# Reading a helical binder against the VapC surface

A phenylalanine sets the character of this site: a lone, broad aromatic face on a helical surface otherwise crowded with lysines, arginines and glutamates. The target is the ribonuclease VapC from Bacteroidia, the toxin half of a bacterial toxin-antitoxin pair. The binder is a minibinder of 80 residues. Every structure and binding effect described here is computed rather than measured, and any of them could be mistaken.

Target sequence: MAQGLIIVDSCVFIKAFRKDTQARNDLKNIEGRTAYSIITQLELLIGANTKTKKEAITEIFESYYGIPVNAEISKKAVQIMQTYISGQQVLSVPDCLIAATALVTGFPLLTYNTKDFNFIRGLQLFNQKDNKKK

Starting binder sequence: QSSRRASERRREELLEEVLELLKEAMREARRSGSGDRSEVIDALFDFLDFLDDGGPNPESARRFLRALRRFIREVRARRS

Predicted complex (target, then binder):
Amino acid sequence: MAQGLIIVDSCVFIKAFRKDTQARNDLKNIEGRTAYSIITQLELLIGANTKTKKEAITEIFESYYGIPVNAEISKKAVQIMQTYISGQQVLSVPDCLIAATALVTGFPLLTYNTKDFNFIRGLQLFNQKDNKKK
Amino acid sequence: QSSRRASERRREELLEEVLELLKEAMREARRSGSGDRSEVIDALFDFLDFLDDGGPNPESARRFLRALRRFIREVRARRS
């Protein structure tokens, strides 16, 4: 692919699973560029209550580019938490690891919860005009 | 009741068959263009949504799965 990959946050996949037209269109608009953190795959598998559902989720994610949590991403996640943790901000461990993945790879992040990420310096948010509803 | 258990087992077997067809279609789509892959992914999304709803009544479930099988066969035929 001539263009770079786009890391897709868990909320986009969750909405696509539930027949959200915009989420499915967003995934189609970036066809061939979709990447995900292994954290996102784990989050979706936690929500699966049957073997058949778990296998279907696995099959979908095998069609995309999976980014593991390596040593560099792990170190970046700790730095992000140390930098941005405060009594006024809530940054979940999954979101921190997803943000770290985007920062280490340099790939932009597609998310519908931009306020959960927009304070992280250097993090590129992927912006499609049709995606700002949410 | 044994009749209800037999019906539930038959439904589960049908769902597993559909998933295996979807897996096969995905393998075939990976060898062809990205357009075929997108259609199979949408079918997998529809399948997940169907499973999440606890499944519709048995008649609606059979109609949905039959339509999904037909779609998968059509995707496979386009590769020739």

## The target patch and the starting binder

The distinctive residue is the target's Phe17. Near it lie the nonpolar Ala16, Leu27, Ala56, Ile57 and Ile60, the basic Arg18, Lys19, Arg24, Lys28 and Lys53, and the acidic Glu31, Glu55 and Glu59.

The binder covers this patch with two helices. On helix 1, Leu19 lies against the target's Thr52, Glu55 and Ala56, while Lys23 pairs with Glu55. On helix 2, Phe45 and Leu48 cover Phe17, and a run of aspartates faces the target's basic residues.

## The second helix over Phe17 and Lys19

The first variant is Ser32Met + Phe45Met. It is predicted to strengthen binding, so both edits are carried forward. Ser32, in a binder loop, has no steady target contact before or after. Phe45, on helix 2, touches the target's Ala16, Phe17, Arg24, Leu27 and Ile60; Met45 keeps all of these but Leu27. A flexible, nonpolar methionine probably suits this mixed surface, though the two edits are not separated.

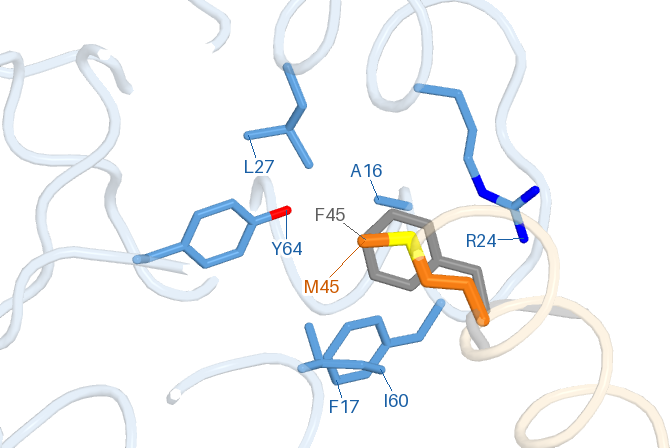
Close-up of Phe45Met beside the target's Phe17, Arg24 and Ile60, with the old side chain gray, the new one orange and the target's residues blue. Throughout, dashed lines are the polar contacts of just the one model drawn; the text follows the consensus of the predictions, so the two can differ.

Ile41Thr + Asp49Phe comes next, and predicted binding is essentially unchanged; the best design so far stays as it is. Both positions are on helix 2. Ile41 rests on the target's Ser63, and Thr41 hydrogen-bonds to it instead. Asp49 touches Lys19; Phe49 covers Lys19 and Arg18. Nearby, the binder's Asp52 loses its salt bridge with Arg18. Added nonpolar contact and lost charge pairing may roughly cancel.

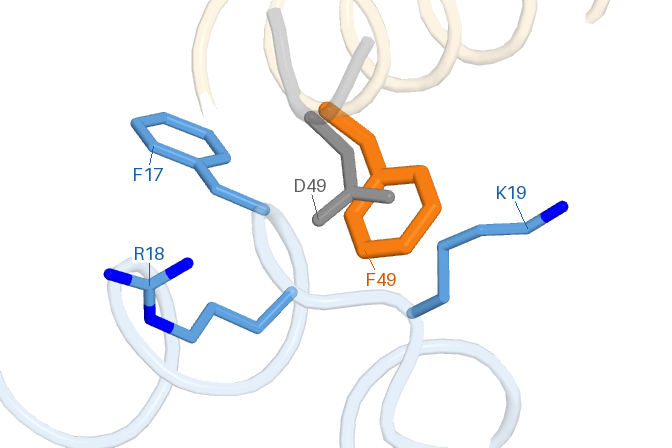
Close-up of Asp49Phe with the target's Phe17, Arg18 and Lys19.

## The first helix beside Glu55

Lys23Ile + Leu51Met is predicted to weaken binding, and neither edit is kept. On helix 1, Lys23 forms a salt bridge with the target's Glu55 and lies against Glu59. Ile23 touches both glutamates and Ala56, but cannot pair with either charge. On helix 2, Met51 keeps Lys53 but loses Thr52. The binder's Arg27 picks up a salt bridge with Glu55, which evidently does not make up the difference. Losing the lysine's charge beside two glutamates is a likely cost.

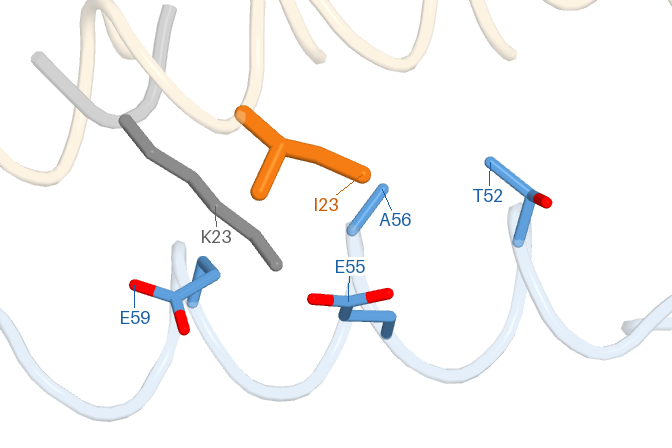
Close-up of Lys23Ile with the target's Thr52, Glu55, Ala56 and Glu59.

In Leu19Thr + Ser38Asp + Met45Glu, three binder positions change together, and the modelled interaction gets much weaker. The best design so far is retained. Before the edits, Leu19 covers the target's Thr52, Glu55 and Ala56, Ser38 only grazes Lys28 and Glu31, and Met45 sits on Ala16, Phe17, Arg24 and Ile60. The variant has no reliable modelled pose, so its new contacts cannot be read. One plausible problem is Glu45, which would put a charge against largely nonpolar neighbors, even with Arg24 close by.

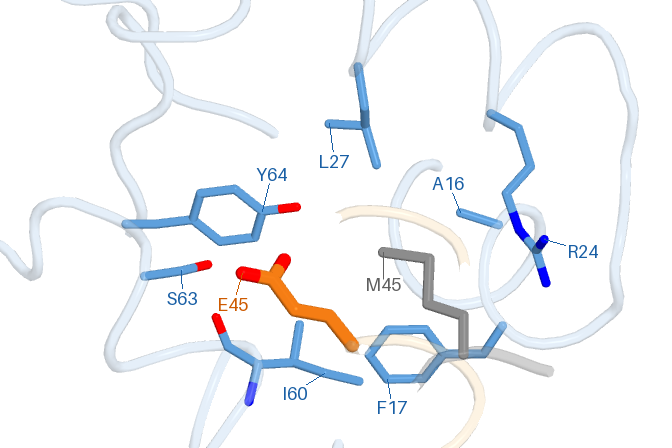
Close-up of Met45Glu, with the variant laid onto the earlier design's pose, near the target's Ala16, Phe17, Arg24 and Ile60.

Lys23Phe + Asp52Glu is expected to reduce affinity sharply, and the best design so far does not change. Phe23 still touches the target's Glu55 and Glu59 but gives up the salt bridge with Glu55. On helix 2, Glu52 keeps its salt bridge with Lys53, while its pairing with Arg18 becomes simple contact. The binder's Asp49 gains a salt bridge with Arg18, so that charge is not left alone. As with Ile23, an uncharged side chain beside the glutamates is a reasonable suspect, but the share of each edit is unknown.

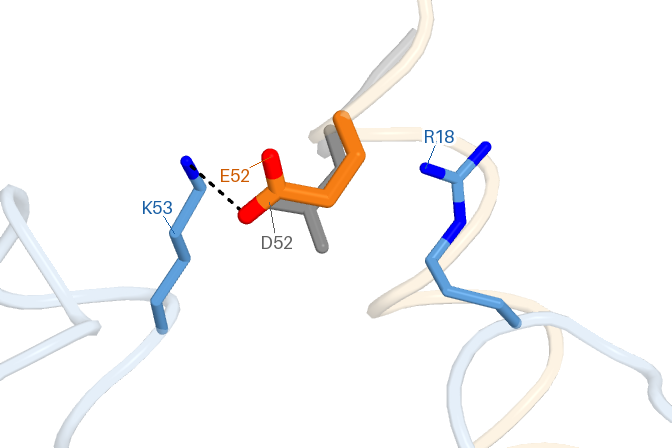
Close-up of Asp52Glu with the target's Arg18 and Lys53.

## The groove between Phe17, Lys53 and Ile57

Leu48Trp + Asp52Ala is predicted to bind far more weakly, and both edits are dropped. On the binder's helix 2, Leu48 fits against the target's Phe17, Lys53 and Ile57, and Asp52 forms salt bridges with Arg18 and Lys53. No dependable pose emerges for the variant. Trp48 is much bulkier than leucine and Ala52 carries no charge, so either crowding or lost pairing could contribute.

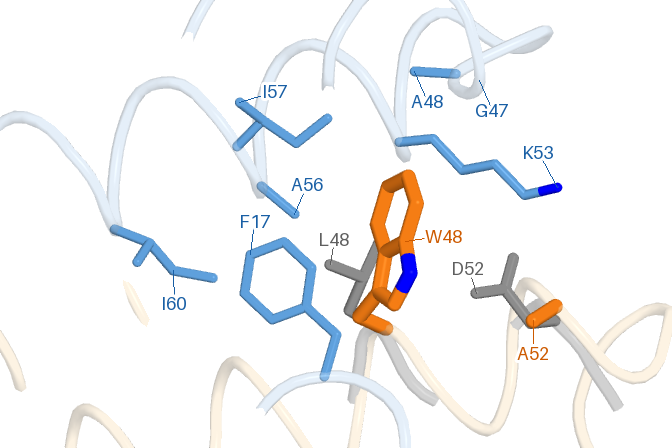
Close-up of Leu48Trp and Asp52Ala with the target's Phe17, Lys53, Ala56 and Ile57.

For Leu48Phe + Leu51Asn, predicted binding is much weaker, and the best design so far stands. Leu48 starts from the same contacts with the target's Phe17, Lys53 and Ile57; Leu51, also on helix 2, covers Thr52 and Lys53. Again the model settles on no trustworthy placement. Phe48 is another larger, more rigid side chain, while Asn51 replaces a nonpolar side chain with a polar one. The pair cannot show which matters more.

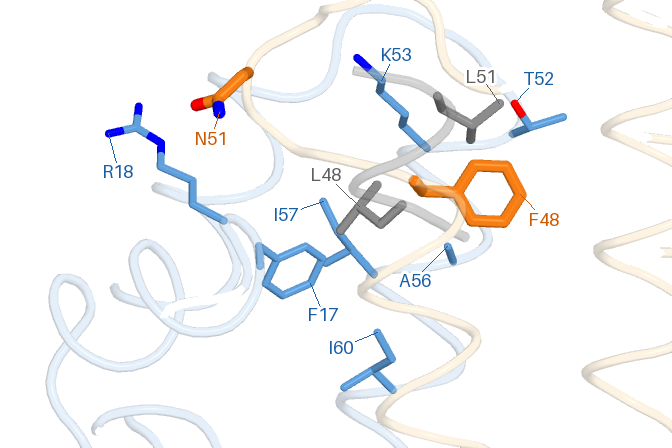
Close-up of Leu48Phe and Leu51Asn with the target's Phe17, Thr52, Lys53 and Ile57.

Leu19Tyr + Arg37Asn + Asp49Gln brings a large predicted loss of binding, so none of the edits is adopted. Leu19, on helix 1, lies on the target's Thr52, Glu55 and Ala56. On helix 2, Arg37 has no steady contact in this model, and Asp49 touches Lys19. The variant's own contacts cannot be judged for want of a convincing pose. Tyr19 is larger than leucine and may not fit the same space, but the other two edits also change charge.

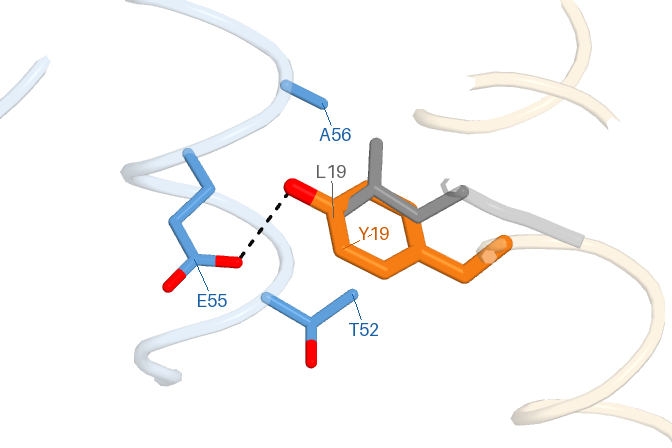
Close-up of Leu19Tyr with the target's Thr52, Glu55 and Ala56.

Gly35Asn + Ile41Thr + Leu48Val is predicted to bind more tightly, and it becomes the best design so far. All three edits are on helix 2. Gly35 makes only slight contact with the target's Glu31, and Asn35 makes none that lasts. Ile41 rests on Ser63; Thr41 just grazes Tyr64. Val48 keeps Phe17, Lys53 and Ile57 and adds Ala56. A smaller nonpolar side chain may fit this groove better, although the other two edits could share in the gain.

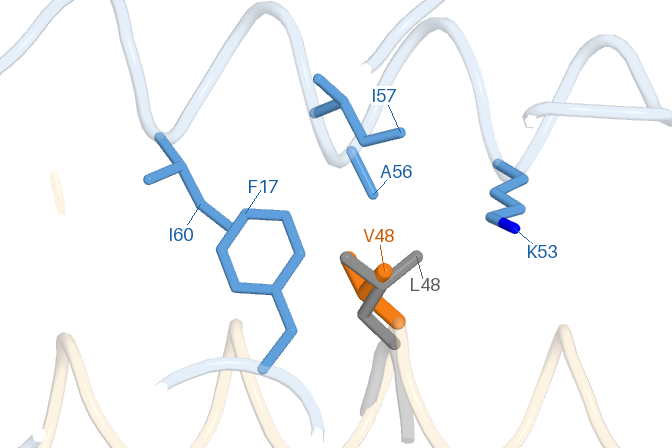
Close-up of Leu48Val with the target's Phe17, Lys53, Ala56 and Ile57.

## From Glu59 to the Glu31 and Lys28 edge

Arg37Gln + Leu44Phe + Leu51Tyr is expected to lower affinity greatly, and the best design so far is unchanged. In that design, Arg37 forms a salt bridge with the target's Glu31, Leu44 covers Glu59 and Ile60, and Leu51 covers Thr52 and Lys53. These helix 2 contacts have no readable counterpart in the variant, whose pose is uncertain. Gln37 cannot form the salt bridge, and two added aromatic rings demand more room; the blame cannot be divided.

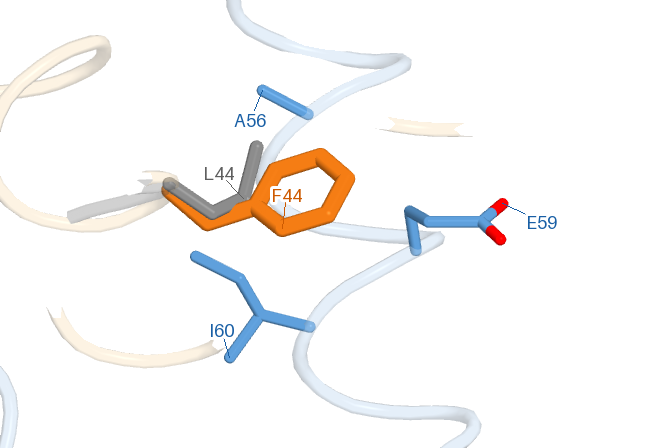
Close-up of Leu44Phe with the target's Ala56, Glu59 and Ile60.

With Ser38Gly + Phe71Asn, predicted binding is weaker, and neither edit is carried forward. Ser38, on helix 2, touches the target's Lys28. Gly38 loses that contact, though its backbone hydrogen-bonds to Glu31. Phe71, on helix 3, has no steady target contact in either form. Glycine's missing side chain may explain part of the loss, but the contacts reveal nothing about the effect of Asn71.

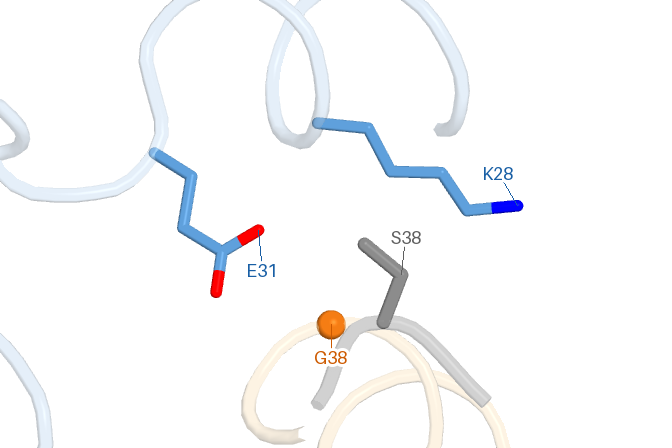
Close-up of Ser38Gly with the target's Lys28 and Glu31.

Ser38Arg + Asp52Trp is predicted to weaken binding, leaving the best design so far in place. Arg38 still touches the target's Lys28 but sets a like charge beside it, and the binder's Asp42 loses its salt bridge with that same lysine. Farther along helix 2, Trp52 gives up the salt bridge with Lys53 and instead lies on Gly47 and Ile57. The binder's Asp53 does gain a salt bridge with Arg18. Repulsion at Lys28 and lost pairing at Lys53 are both plausible costs.

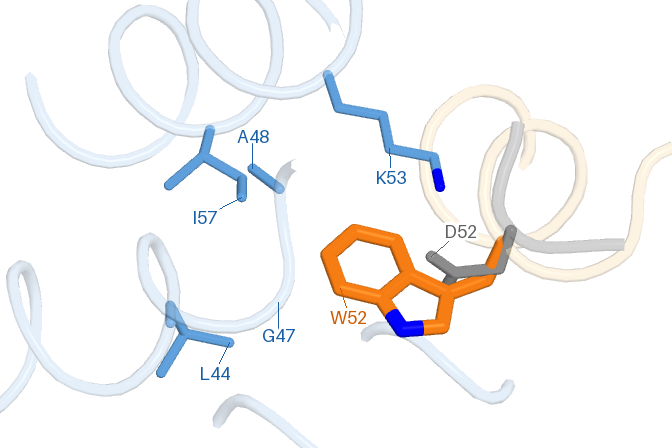
Close-up of Asp52Trp with the target's Gly47, Lys53 and Ile57.

## The Thr52 end and the binder's outer face

In Leu19Val + Arg37Glu + Leu51Phe, the modelled interaction gets far weaker, and all three edits are set aside. Leu19 covers the target's Thr52, Glu55 and Ala56; Leu51 covers Thr52 and Lys53; Arg37 pairs with Glu31. The variant offers no secure pose for comparison. Glu37 would place a negative charge where a positive one had met Glu31, a likely source of repulsion, but the changes at 19 and 51 may matter as well.

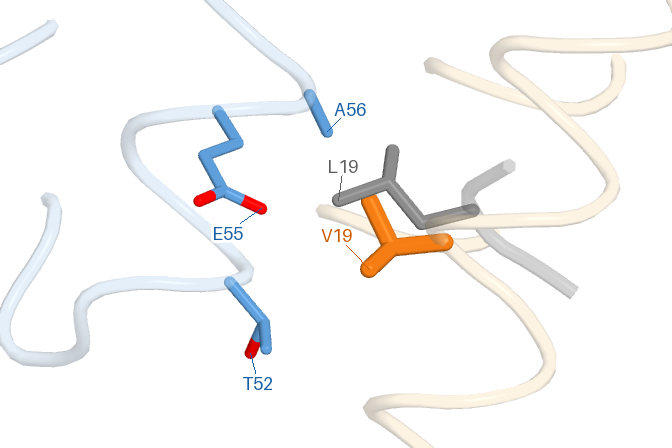
Close-up of Leu19Val with the target's Thr52, Glu55 and Ala56.

Arg11Thr + Asp36Ala is predicted to enhance affinity, and both edits join the best design so far. Arg11 is on helix 1 and Asp36 on helix 2. Neither has a steady target contact, and neither do Thr11 and Ala36. The contacts therefore do not explain the gain, and the two edits are not tested apart.

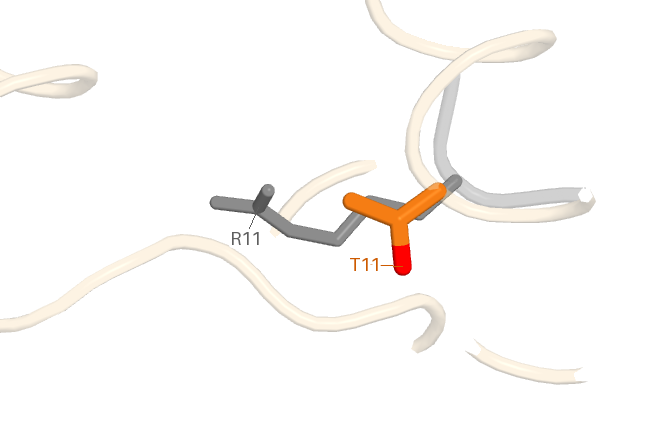
Close-up of Arg11Thr, where no target residue is close enough to be drawn.

## The polar rim at Arg24, Lys28 and Lys19

Ser2Thr + Asp42Glu leaves predicted binding about level, so the best design so far remains. Position 2, on helix 1, has no steady target contact with either residue. On helix 2, Glu42 keeps the salt bridge with the target's Lys28 and also touches Arg24. The binder's Ser34 and Asn35 gain hydrogen bonds to Glu31, while Arg37 loses its salt bridge there. Since the acid at 42 is preserved, a small net effect is unsurprising.

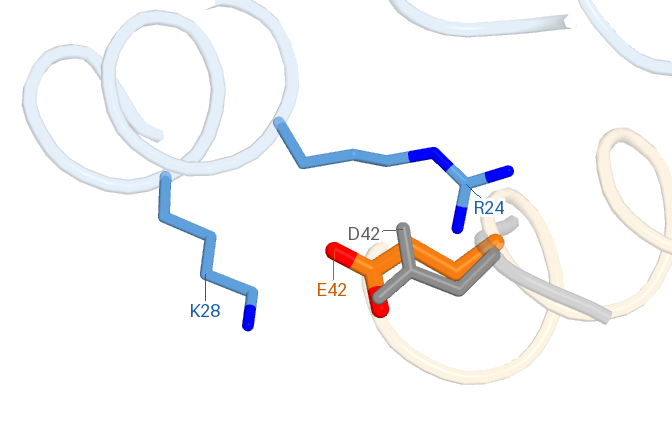
Close-up of Asp42Glu with the target's Arg24 and Lys28.

For Leu44Met + Asp46Asn, predicted binding is stronger, and both edits are carried forward. On helix 2, Met44 keeps the target's Glu59 and Ile60 and adds Ala56. Asn46 still touches Lys19 but exchanges its salt bridge with Arg24 for a hydrogen bond. The binder's Asp42 now touches Arg24, while Arg30 loses its salt bridge with Glu59. Methionine's flexible side chain may help it reach the extra nonpolar contact; how much Asn46 adds is unclear.

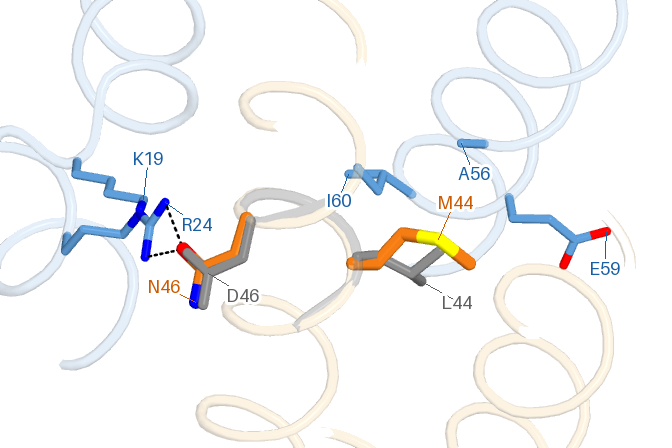
Close-up of Leu44Met and Asp46Asn with the target's Lys19, Arg24, Ala56, Glu59 and Ile60.

Ser34Val + Asp49Phe gives no clear change in predicted binding, and the best design so far is kept. On helix 2, position 34 lies against the target's Glu31 with either side chain. Asp49 forms salt bridges with Arg18 and Lys19; Phe49 covers both without pairing with their charges. As in the earlier Asp49Phe variant, broad contact may offset the missing charge.

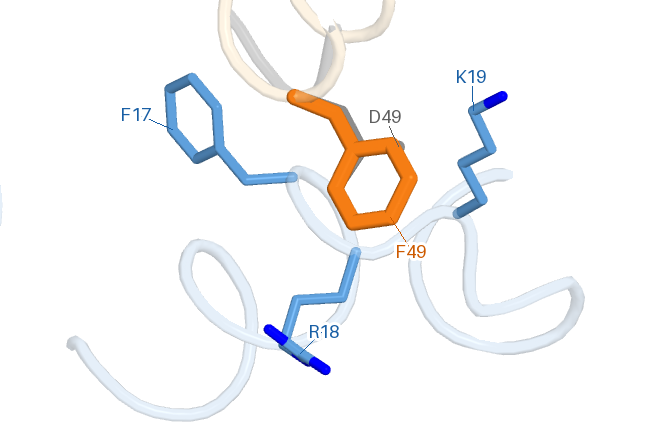
Close-up of Asp49Phe in this variant, with the target's Phe17, Arg18 and Lys19.

## The final design

The overall best is the design that took in Leu44Met + Asp46Asn. It is predicted to bind far more tightly than the starting binder, and its modelled interface is confident.

Final binder sequence: QSSRRASERRTEELLEEVLELLKEAMREARRMGSNARSEVTDAMMNFVDFLDDGGPNPESARRFLRALRRFIREVRARRS

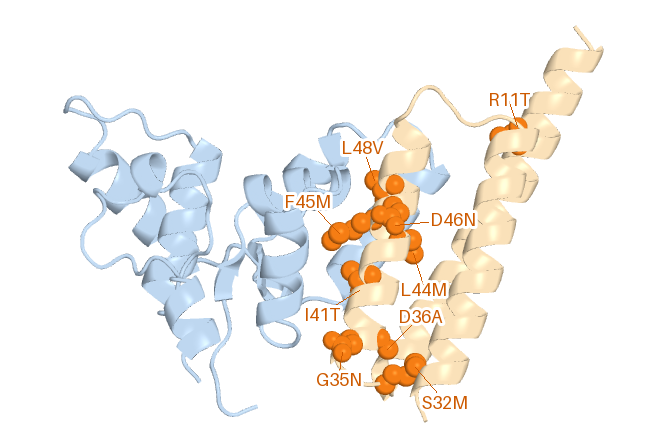
The whole final complex, with the target pale blue, the binder pale orange and the side chains that differ from the start shown as orange spheres.

## What this target wants from a binder

The predictions favor a compact nonpolar strip on helix 2. Methionine at 45 covers the target's Phe17 and its neighbors, valine at 48 fits between Phe17, Lys53 and Ile57, and methionine at 44 reaches Ala56, Glu59 and Ile60. Large aromatics at 48, phenylalanine at 44 and glutamate at 45 appear only in variants predicted to be much weaker, always beside other edits.

Leucine is favored at 19 and 51, where the strip meets Thr52 and its surroundings. Every replacement tried at either position accompanies weaker predicted binding, but none was tested alone.

Around the strip, the predictions favor matching charges. Lysine at 23 answers Glu55, arginine at 37 answers Glu31, and aspartate at 52 answers Lys53. An acid at 42 faces Arg24 and Lys28, with aspartate and glutamate about equal. Position 38 seems best left as a small serine, since glycine, arginine and aspartate all appear in weaker variants.

Some positions are more forgiving. At 49, aspartate and phenylalanine come out alike, and asparagine at 46 is compatible with a gain. The edits at 11 and 36 are a reminder that predicted binding can improve without any new contact to explain it.